Side-chain replacements in a minibinder against an Aeoliella polyhydroxyalkanoic acid system protein

The starting design was a helical minibinder of 88 residues, with no well-defined way of sitting on its target, a polyhydroxyalkanoic acid system protein from Aeoliella. All structures and binding effects described here were computed, not measured.

Target, possibly one domain of the protein: MPQFNVSVPHYTTKEEASTKIRYLLEGISAKYSDKIKNLEQTFDGDRMQFSFKTLGMNVTGEGLVDDEYVTVKGNIPIAAMMFKGQIESTIKDSLVRLLKPPKA

Starting design: SLDKIADEVFKLASKLIKEIAKEDSEETKEEFKMVLAGLKLALILLKIAGFDPEILKERFEKVLEGMKESGVNEEYYEEFKKIEEIFD

Predicted structure:
Amino acid sequence: MPQFNVSVPHYTTKEEASTKIRYLLEGISAKYSDKIKNLEQTFDGDRMQFSFKTLGMNVTGEGLVDDEYVTVKGNIPIAAMMFKGQIESTIKDSLVRLLKPPKA
Amino acid sequence: SLDKIADEVFKLASKLIKEIAKEDSEETKEEFKMVLAGLKLALILLKIAGFDPEILKERFEKVLEGMKESGVNEEYYEEFKKIEEIFD
């Protein structure tokens, strides 16, 4: 199954980055629950797992936070393989915006 | 940038639809379903990432026009048009 893998530096503590990612996923879940079916999320410290269904196809993945990076990786259906690069770039841009340092 | 990513998504979709739309076989139907699934996922992610949904809709409508002008099977056009629900 095709996989995507995106890593972005977070410029903060591992704990704060994990909190930011958790809030992002919770906000997406609340805002887009009617557009993405069967969204499930679990959080286990520095690791989060997600899955959802769109057009009858399952997307699964996980987020990992270490001292320097947030990494999001997962599986996309074969049908989405031709869009893999665009999917990865979209995730990367979203993470970069979330994780940029606040203004002084 | 999200603008460049959106351009690439719609160019790819338009190209593949033109290549697929002139054949009406079981193999072509499966390829069309794959294009729809991939496109829907990419558009949902672009919207979640903050790309302007009205611009996405506008670009999607241009793809619909191109699809109609290419003489695609009406069944494919109607299935593709349902993706507009993403922008509501």
């Amino acid at each position: 199954m095709p996989q995507f893998n995106v890593s972005v530096p977070h410029y903060t503590t591992k704990e704060e980055a994990s909190t930011k990612i958790r809030y992002l996923l919770e906000g997406i879940s609340a805002k887009y629950s009617d557009k993405i079916k069967n969204l499930e999320q679990t959080f286990d410290g520095d690791r989060m797992q997600f899955s959802f269904k769109t057009l009858g196809m399952n997307v699964t993945g996980e987020g990992l936070v270490d001292d320097e990076y947030v990494t999001v990786k997962g599986n996309i259906p074969i049908a989405a393989m031709m869009f893999k690069g665009q999917i990865e770039s979209t995730i990367k841009d979203s993470l970069v915006r979330l994780l940029k340092p606040p203004k002084a | 940038s999200l603008d460049k990513i959106a351009d690439e998504v719609f160019k790819l979709a338009s190209k593949l639809i033109k290549e697929i739309a002139k054949e009406d076989s079981e193999e072509t139907k499966e390829e069309f379903k794959m294009v729809l699934a991939g496109l829907k996922l990419a558009l949902i992610l672009l919207k979640i990432a903050g790309f302007d949904p009205e611009i996405l809709k506008e670009r999607f409508e241009k793809v619909l026009e191109g699809m109609k002008e290419s003489g695609v099977n009406e069944e494919y056009y109607e299935e593709f048009k349902k993706i507009e629900e993403i922008f509501d």

The first design, M34F in the binder's second helix, gave a predicted loss against the start. A flexible methionine became a rigid ring, but neither version docked reliably, so contacts could not explain the result.

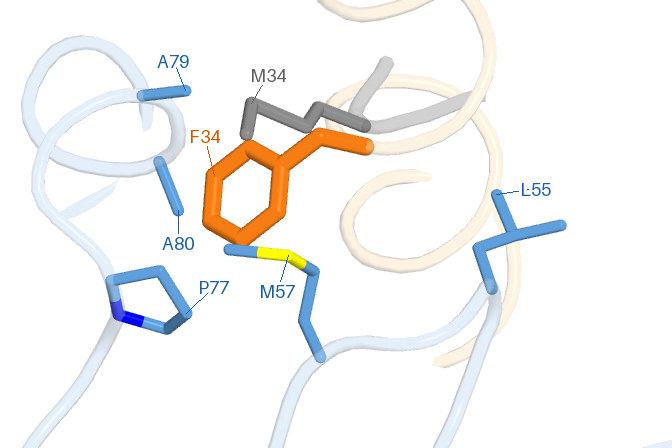
M34F near target Leu55, Met57, Pro77, Ala79 and Ala80, with the old binder laid onto the new pose, the old side chain gray, the new one orange and target residues blue. Only one of the repeated predictions is pictured each time, with dashes for its possible hydrogen bonds; the text counts only contacts that most of the models share.

A37Y, a turn further along, was inferior by the score. The much larger side chain left the binder's placement unresolved.

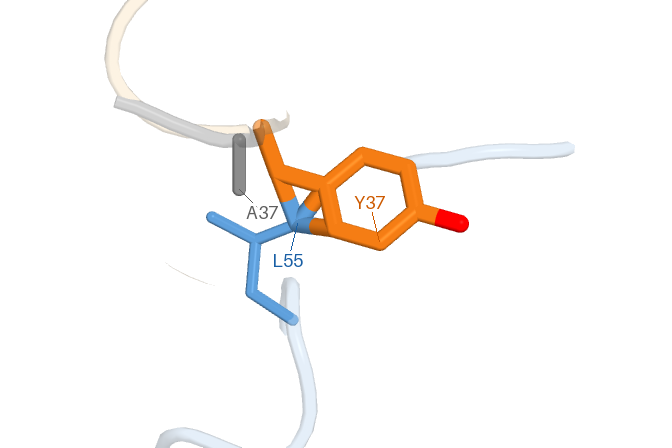
A37Y beside target Leu55, with the old binder superposed on the new pose.

With A13I, computed binding went down. This added hydrophobic bulk to the first helix, again without producing an interpretable interface.

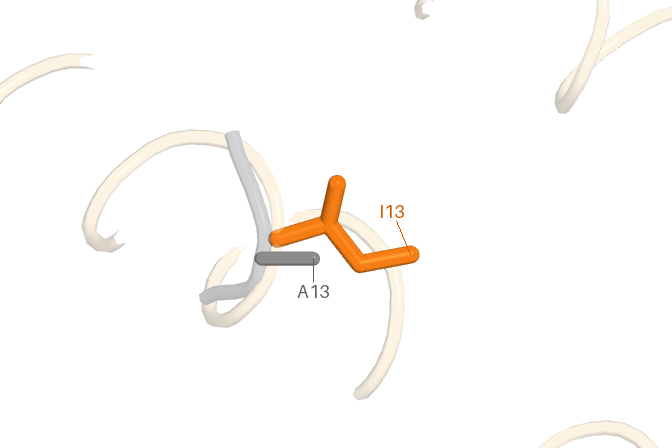
A13I, with the old binder laid onto the new pose and no target residue near enough to draw.

A49Y, in the second helix, was predicted to be harmful. The binder still had no settled position, and the start remained the running best.

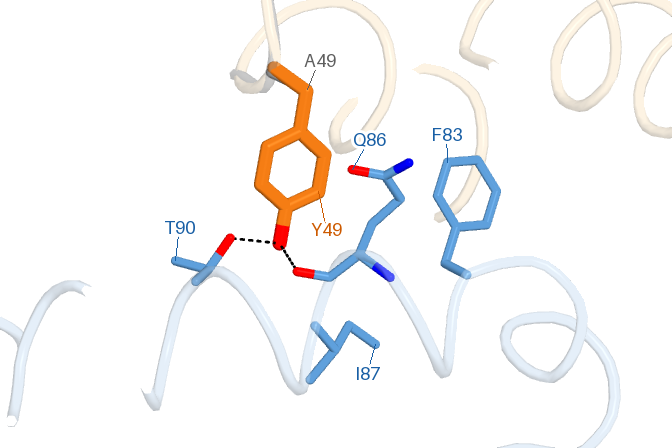
A49Y near target Phe83, Gln86, Ile87 and Thr90, with the old binder overlaid on the new pose.

V35I brought a large predicted gain and became the running best. The binder now took a definite pose, with Ile35 of its second helix against Met82 in a target loop. The extra methylene may have improved the fit to this nonpolar surface, although there were no trustworthy earlier contacts for comparison.

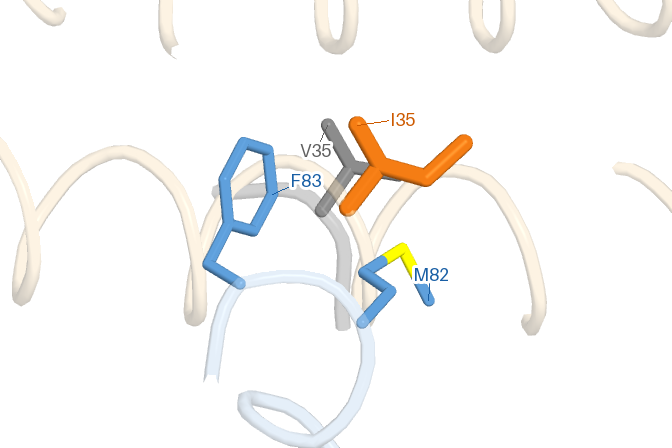
V35I with target Met82 and Phe83.

On that background, L45V was predicted to destabilize the complex severely. Binder Leu45, in the second helix, had rested on target Ile87, and with valine the whole pose became uncertain. Valine was probably too short to fill this part of the interface.

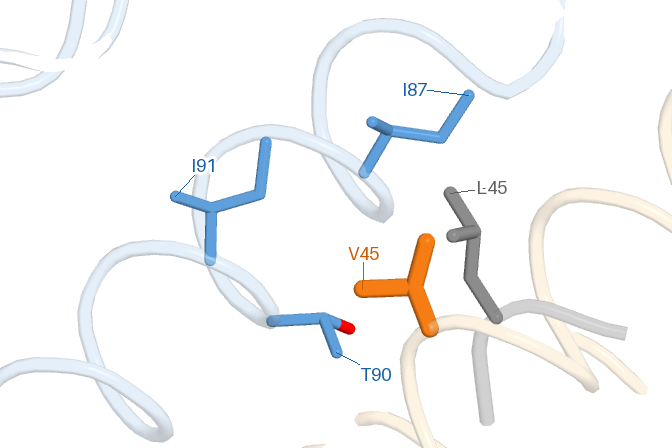
L45V with target Ile87, Thr90 and Ile91.

The combination of I5S, K40W and I48F gave a predicted loss. In the first helix, binder Ser5 traded isoleucine's packing on target Gln86 and Ser89 for a hydrogen bond to Asp93. In the second, Trp40 kept lysine's contact with target Leu55 and hydrogen-bonded to Thr54, while Phe48 retained target Ile28 and Tyr32 but lost Ile36. New hydrogen bonds may not have repaid the lost packing, though no single replacement could be blamed.

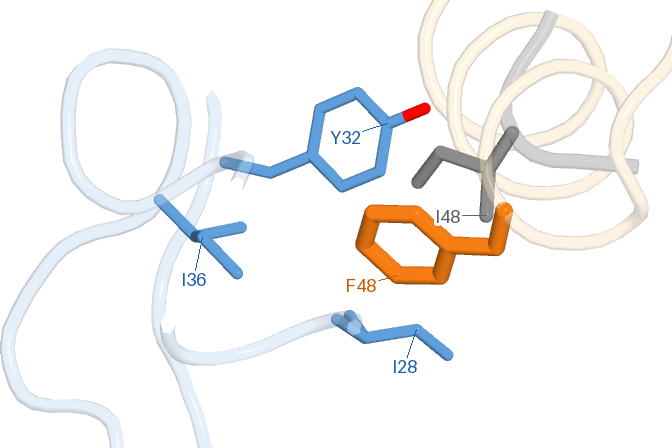
I48F with target Ile28, Tyr32 and Ile36.

Computed binding went up with F32V and I44L, and both entered the running best. Binder position 32 had no persistent target contact in either form, and Leu44 lay against target Lys35 and Leu55 just as isoleucine had. Elsewhere, binder Leu16, Met34 and Ala37 picked up target Phe83, Met82 and Ala79, respectively, while some other contacts lapsed. The pair of second-helix replacements may have subtly reseated the binder.

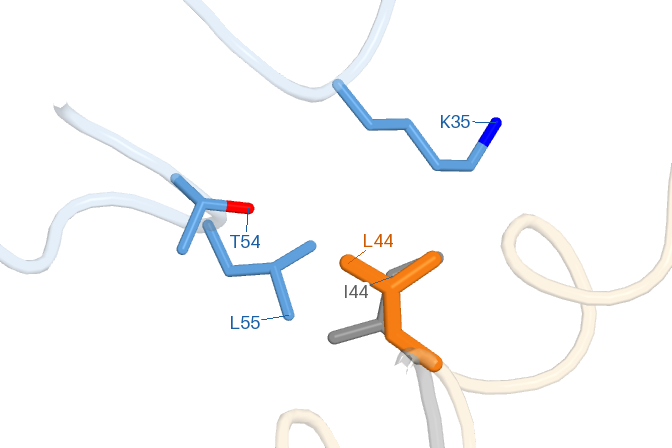
I44L with target Lys35, Thr54 and Leu55.

V9T was predicted to be harmless, with no clear gain, and was not kept. In the binder's first helix, Val9 had touched target Phe83 and Gln86, whereas threonine touched only Phe83. Its similar branched shape presumably made the hydroxyl tolerable.

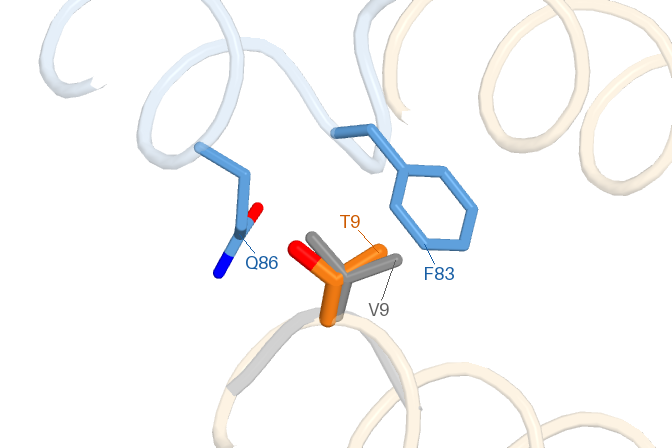
V9T with target Phe83 and Gln86.

The design carrying E8I and E31V was inferior to the running best by the score. Binder Ile8 packed against target Gln86, which the glutamate had only grazed, and position 31 made no lasting target contact either way. Packing on target Ala79, Met82 and Phe83 thinned elsewhere. Making two probably exposed glutamates hydrophobic may have been unfavorable, but the contacts gave no firm explanation.

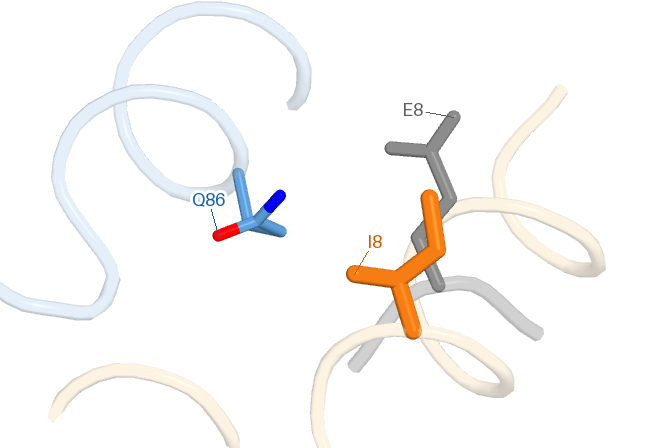
E8I beside target Gln86.

L12F with the reversion I35V was predicted to destabilize the complex. Binder Leu12 had contacted target Phe83, and binder Ile35 target Met82; each new residue reached both. However, binder Val9 and Leu16 came away from Phe83, and Leu16 also left Met82. The larger ring may have displaced its first-helix neighbors, though its effect was inseparable from the reversion.

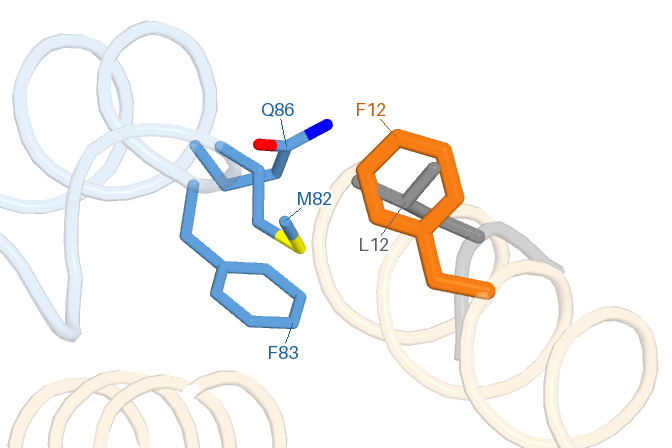
L12F with target Met82, Phe83 and Gln86.

E8D and L44N together produced a large predicted loss, and the binder could no longer be placed reliably. Its Glu8 had merely brushed target Gln86, whereas its Leu44 had packed against target Lys35 and Leu55. A polar amide would suit that leucine and the lysine's aliphatic stem poorly, making L44N the likelier, though unproven, cause.

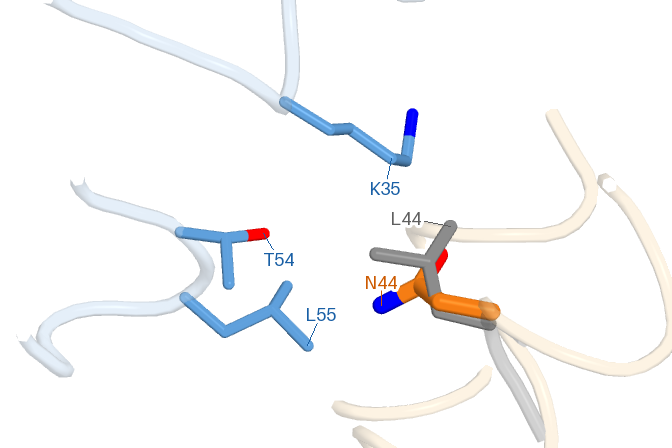
L44N near target Lys35, Thr54 and Leu55, with the variant laid onto the earlier design's pose.

Computed binding fell sharply with V9M, L45Q and K47F. Binder Met9 kept valine's partners. Gln45 stayed against target Ile87 and Thr90 and added a hydrogen bond to the Ile87 backbone. Binder Phe47 kept the packing on target Tyr32, bonded to it through its own backbone, and removed a positive charge near target Lys35. These contacts did not account for the loss, but the cost of stripping water from a glutamine at a leucine site might have contributed.

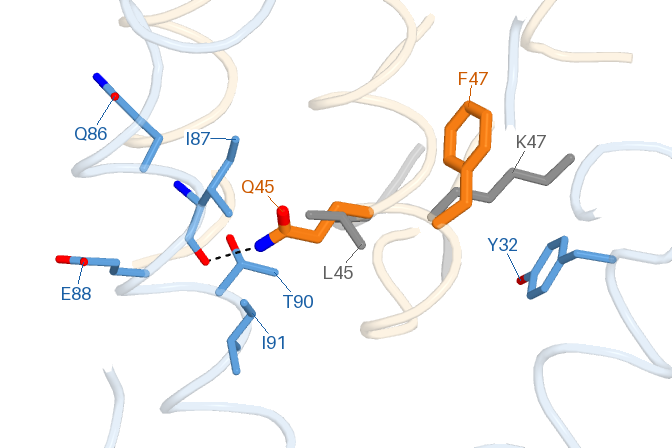
L45Q and K47F with target residues including Tyr32, Ile87 and Thr90.

L2K alone was predicted to be very harmful. Leu2, at the start of the binder's first helix, had leaned on target Asp93. Lysine might have paired with that acid, but instead lay close to target Arg97, so charge repulsion was a plausible cause.

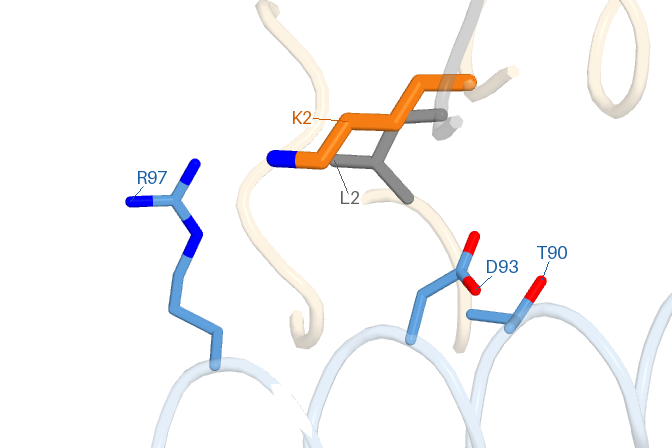
L2K with target Thr90, Asp93 and Arg97.

Pairing V9T with L44F left computed binding about the same, and the running best stood. Binder Thr9 again kept only target Phe83. Phe44 added target Tyr32 and Ile36 to leucine's partners, while binder Lys47 lost Tyr32. Since V9T alone had been neutral, position 44 seemed to accommodate a ring without profiting from it.

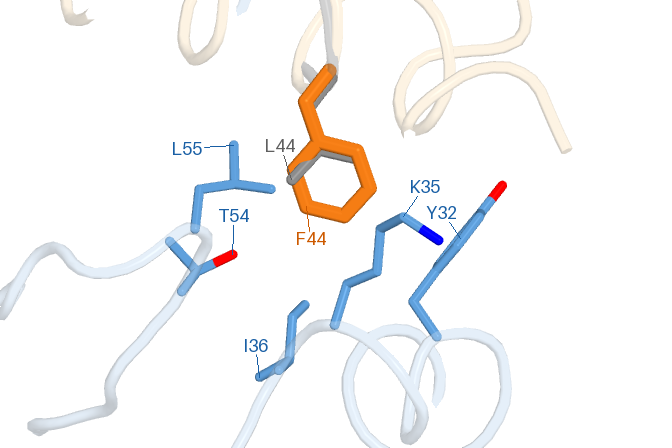
L44F with target Tyr32, Lys35, Ile36, Thr54 and Leu55.

L41F and K47L were predicted to stabilize the complex and were carried forward. Binder Leu41 had touched target Ile76 and Ile87. The phenylalanine left Ile76, kept Ile87 and spread across Thr54, Met57, Val59, Pro77 and Ala80, a largely nonpolar patch suited to a broad ring. Binder Leu47 exchanged lysine's packing on target Tyr32 for a backbone hydrogen bond and removed the like charge near target Lys35, which now bonded to the backbone of binder Asp88. Either better filling or reduced repulsion could have helped.

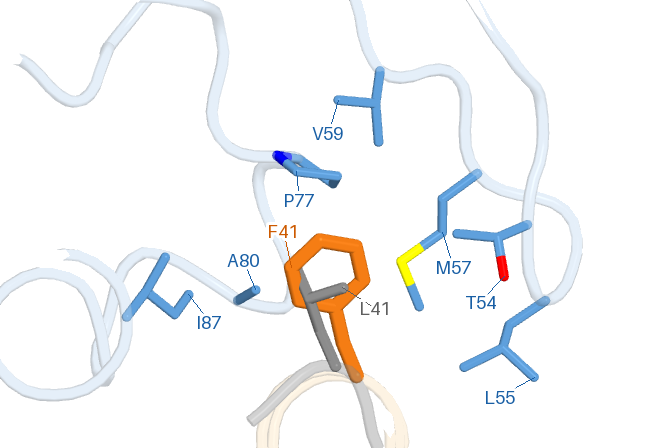
L41F among target Thr54, Leu55, Met57, Val59, Pro77, Ala80 and Ile87.

A predicted loss followed L12N, M34F and the reversion L47K. Binder Asn12 only skimmed target Phe83, where leucine had packed, while binder Phe34 added target Ile78 to methionine's contact with Ala79. The restored Lys47 lay against target Tyr32, but the backbone hydrogen bonds from binder positions 47 and 88 disappeared. Any of the three replacements could have contributed.

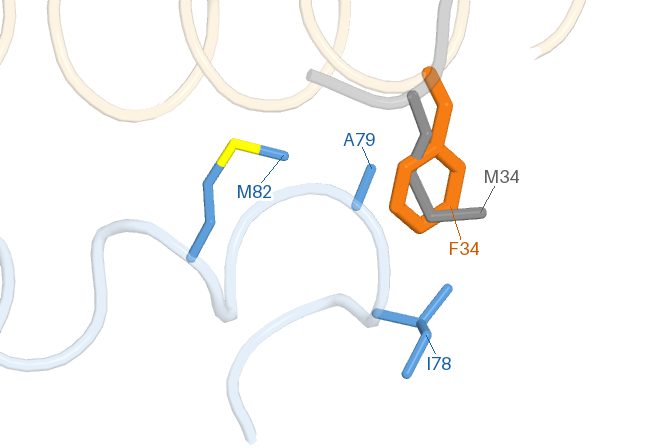
M34F with target Ile78, Ala79 and Met82.

The design with L39T, L45I and M67L was superior by the score and became the running best. Binder Thr39 stayed on target Phe83, Ile45 kept target Thr90 but lost Ile87, and position 67 in the third helix made no consistent target contact before or after. Binder Leu2, Met34 and Leu44 gained target Thr90, Ile78 and Thr54, respectively, suggesting a small adjustment in packing that could not be assigned to one replacement.

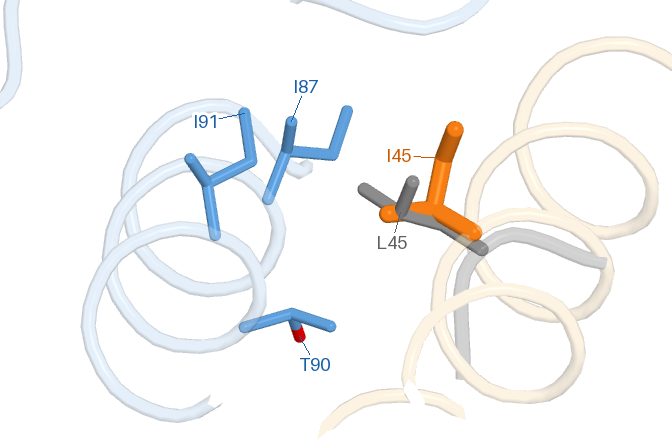
L45I with target Ile87, Thr90 and Ile91.

That design was the best overall, with a well-defined modelled interface and a large predicted gain over the start. It carried F32V, V35I, L39T, L41F, I44L, L45I, K47L and M67L.

Final design: SLDKIADEVFKLASKLIKEIAKEDSEETKEEVKMILAGTKFALLILLIAGFDPEILKERFEKVLEGLKESGVNEEYYEEFKKIEEIFD

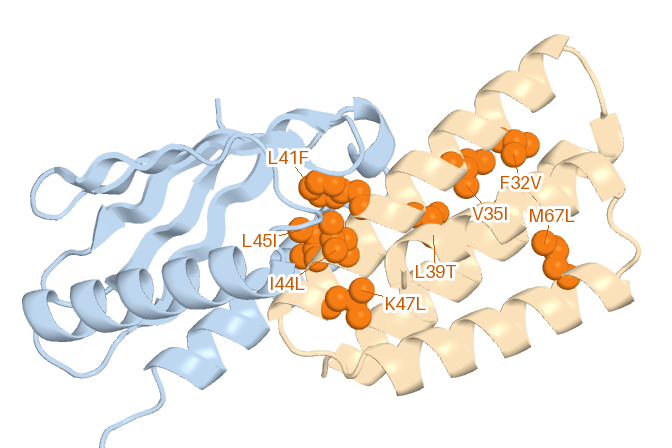
The final complex, with the target pale blue, the binder pale orange and side chains that differ from the start as orange spheres.

Against this target, the predictions favored a mostly hydrophobic face on the binder's second helix. Ile35 against target Met82 was the clearest single gain. Combined replacements supported a phenylalanine at 41 over the patch around target Met57 and Pro77, a nonpolar residue at 44 against target Leu55, and an uncharged one at 47 near target Lys35. Position 45 did best with leucine or isoleucine beside target Thr90, and binder Ile48 covered target Ile28 and Tyr32. From the first helix, aliphatic residues at 2, 5 and 12, with valine or threonine at 9, lined the target from Phe83 to Asp93.

The predictions disfavored a lysine at binder position 2, near target Arg97, and shortening position 45 to valine. Less certainly, because they came with other replacements, they disfavored polar residues at 5, 12, 44 and 45. Extra bulk or an extra hydrogen bond was no guarantee of a predicted gain; the better designs matched the size and shape of their side chains to the target's nonpolar patches and kept like charges apart.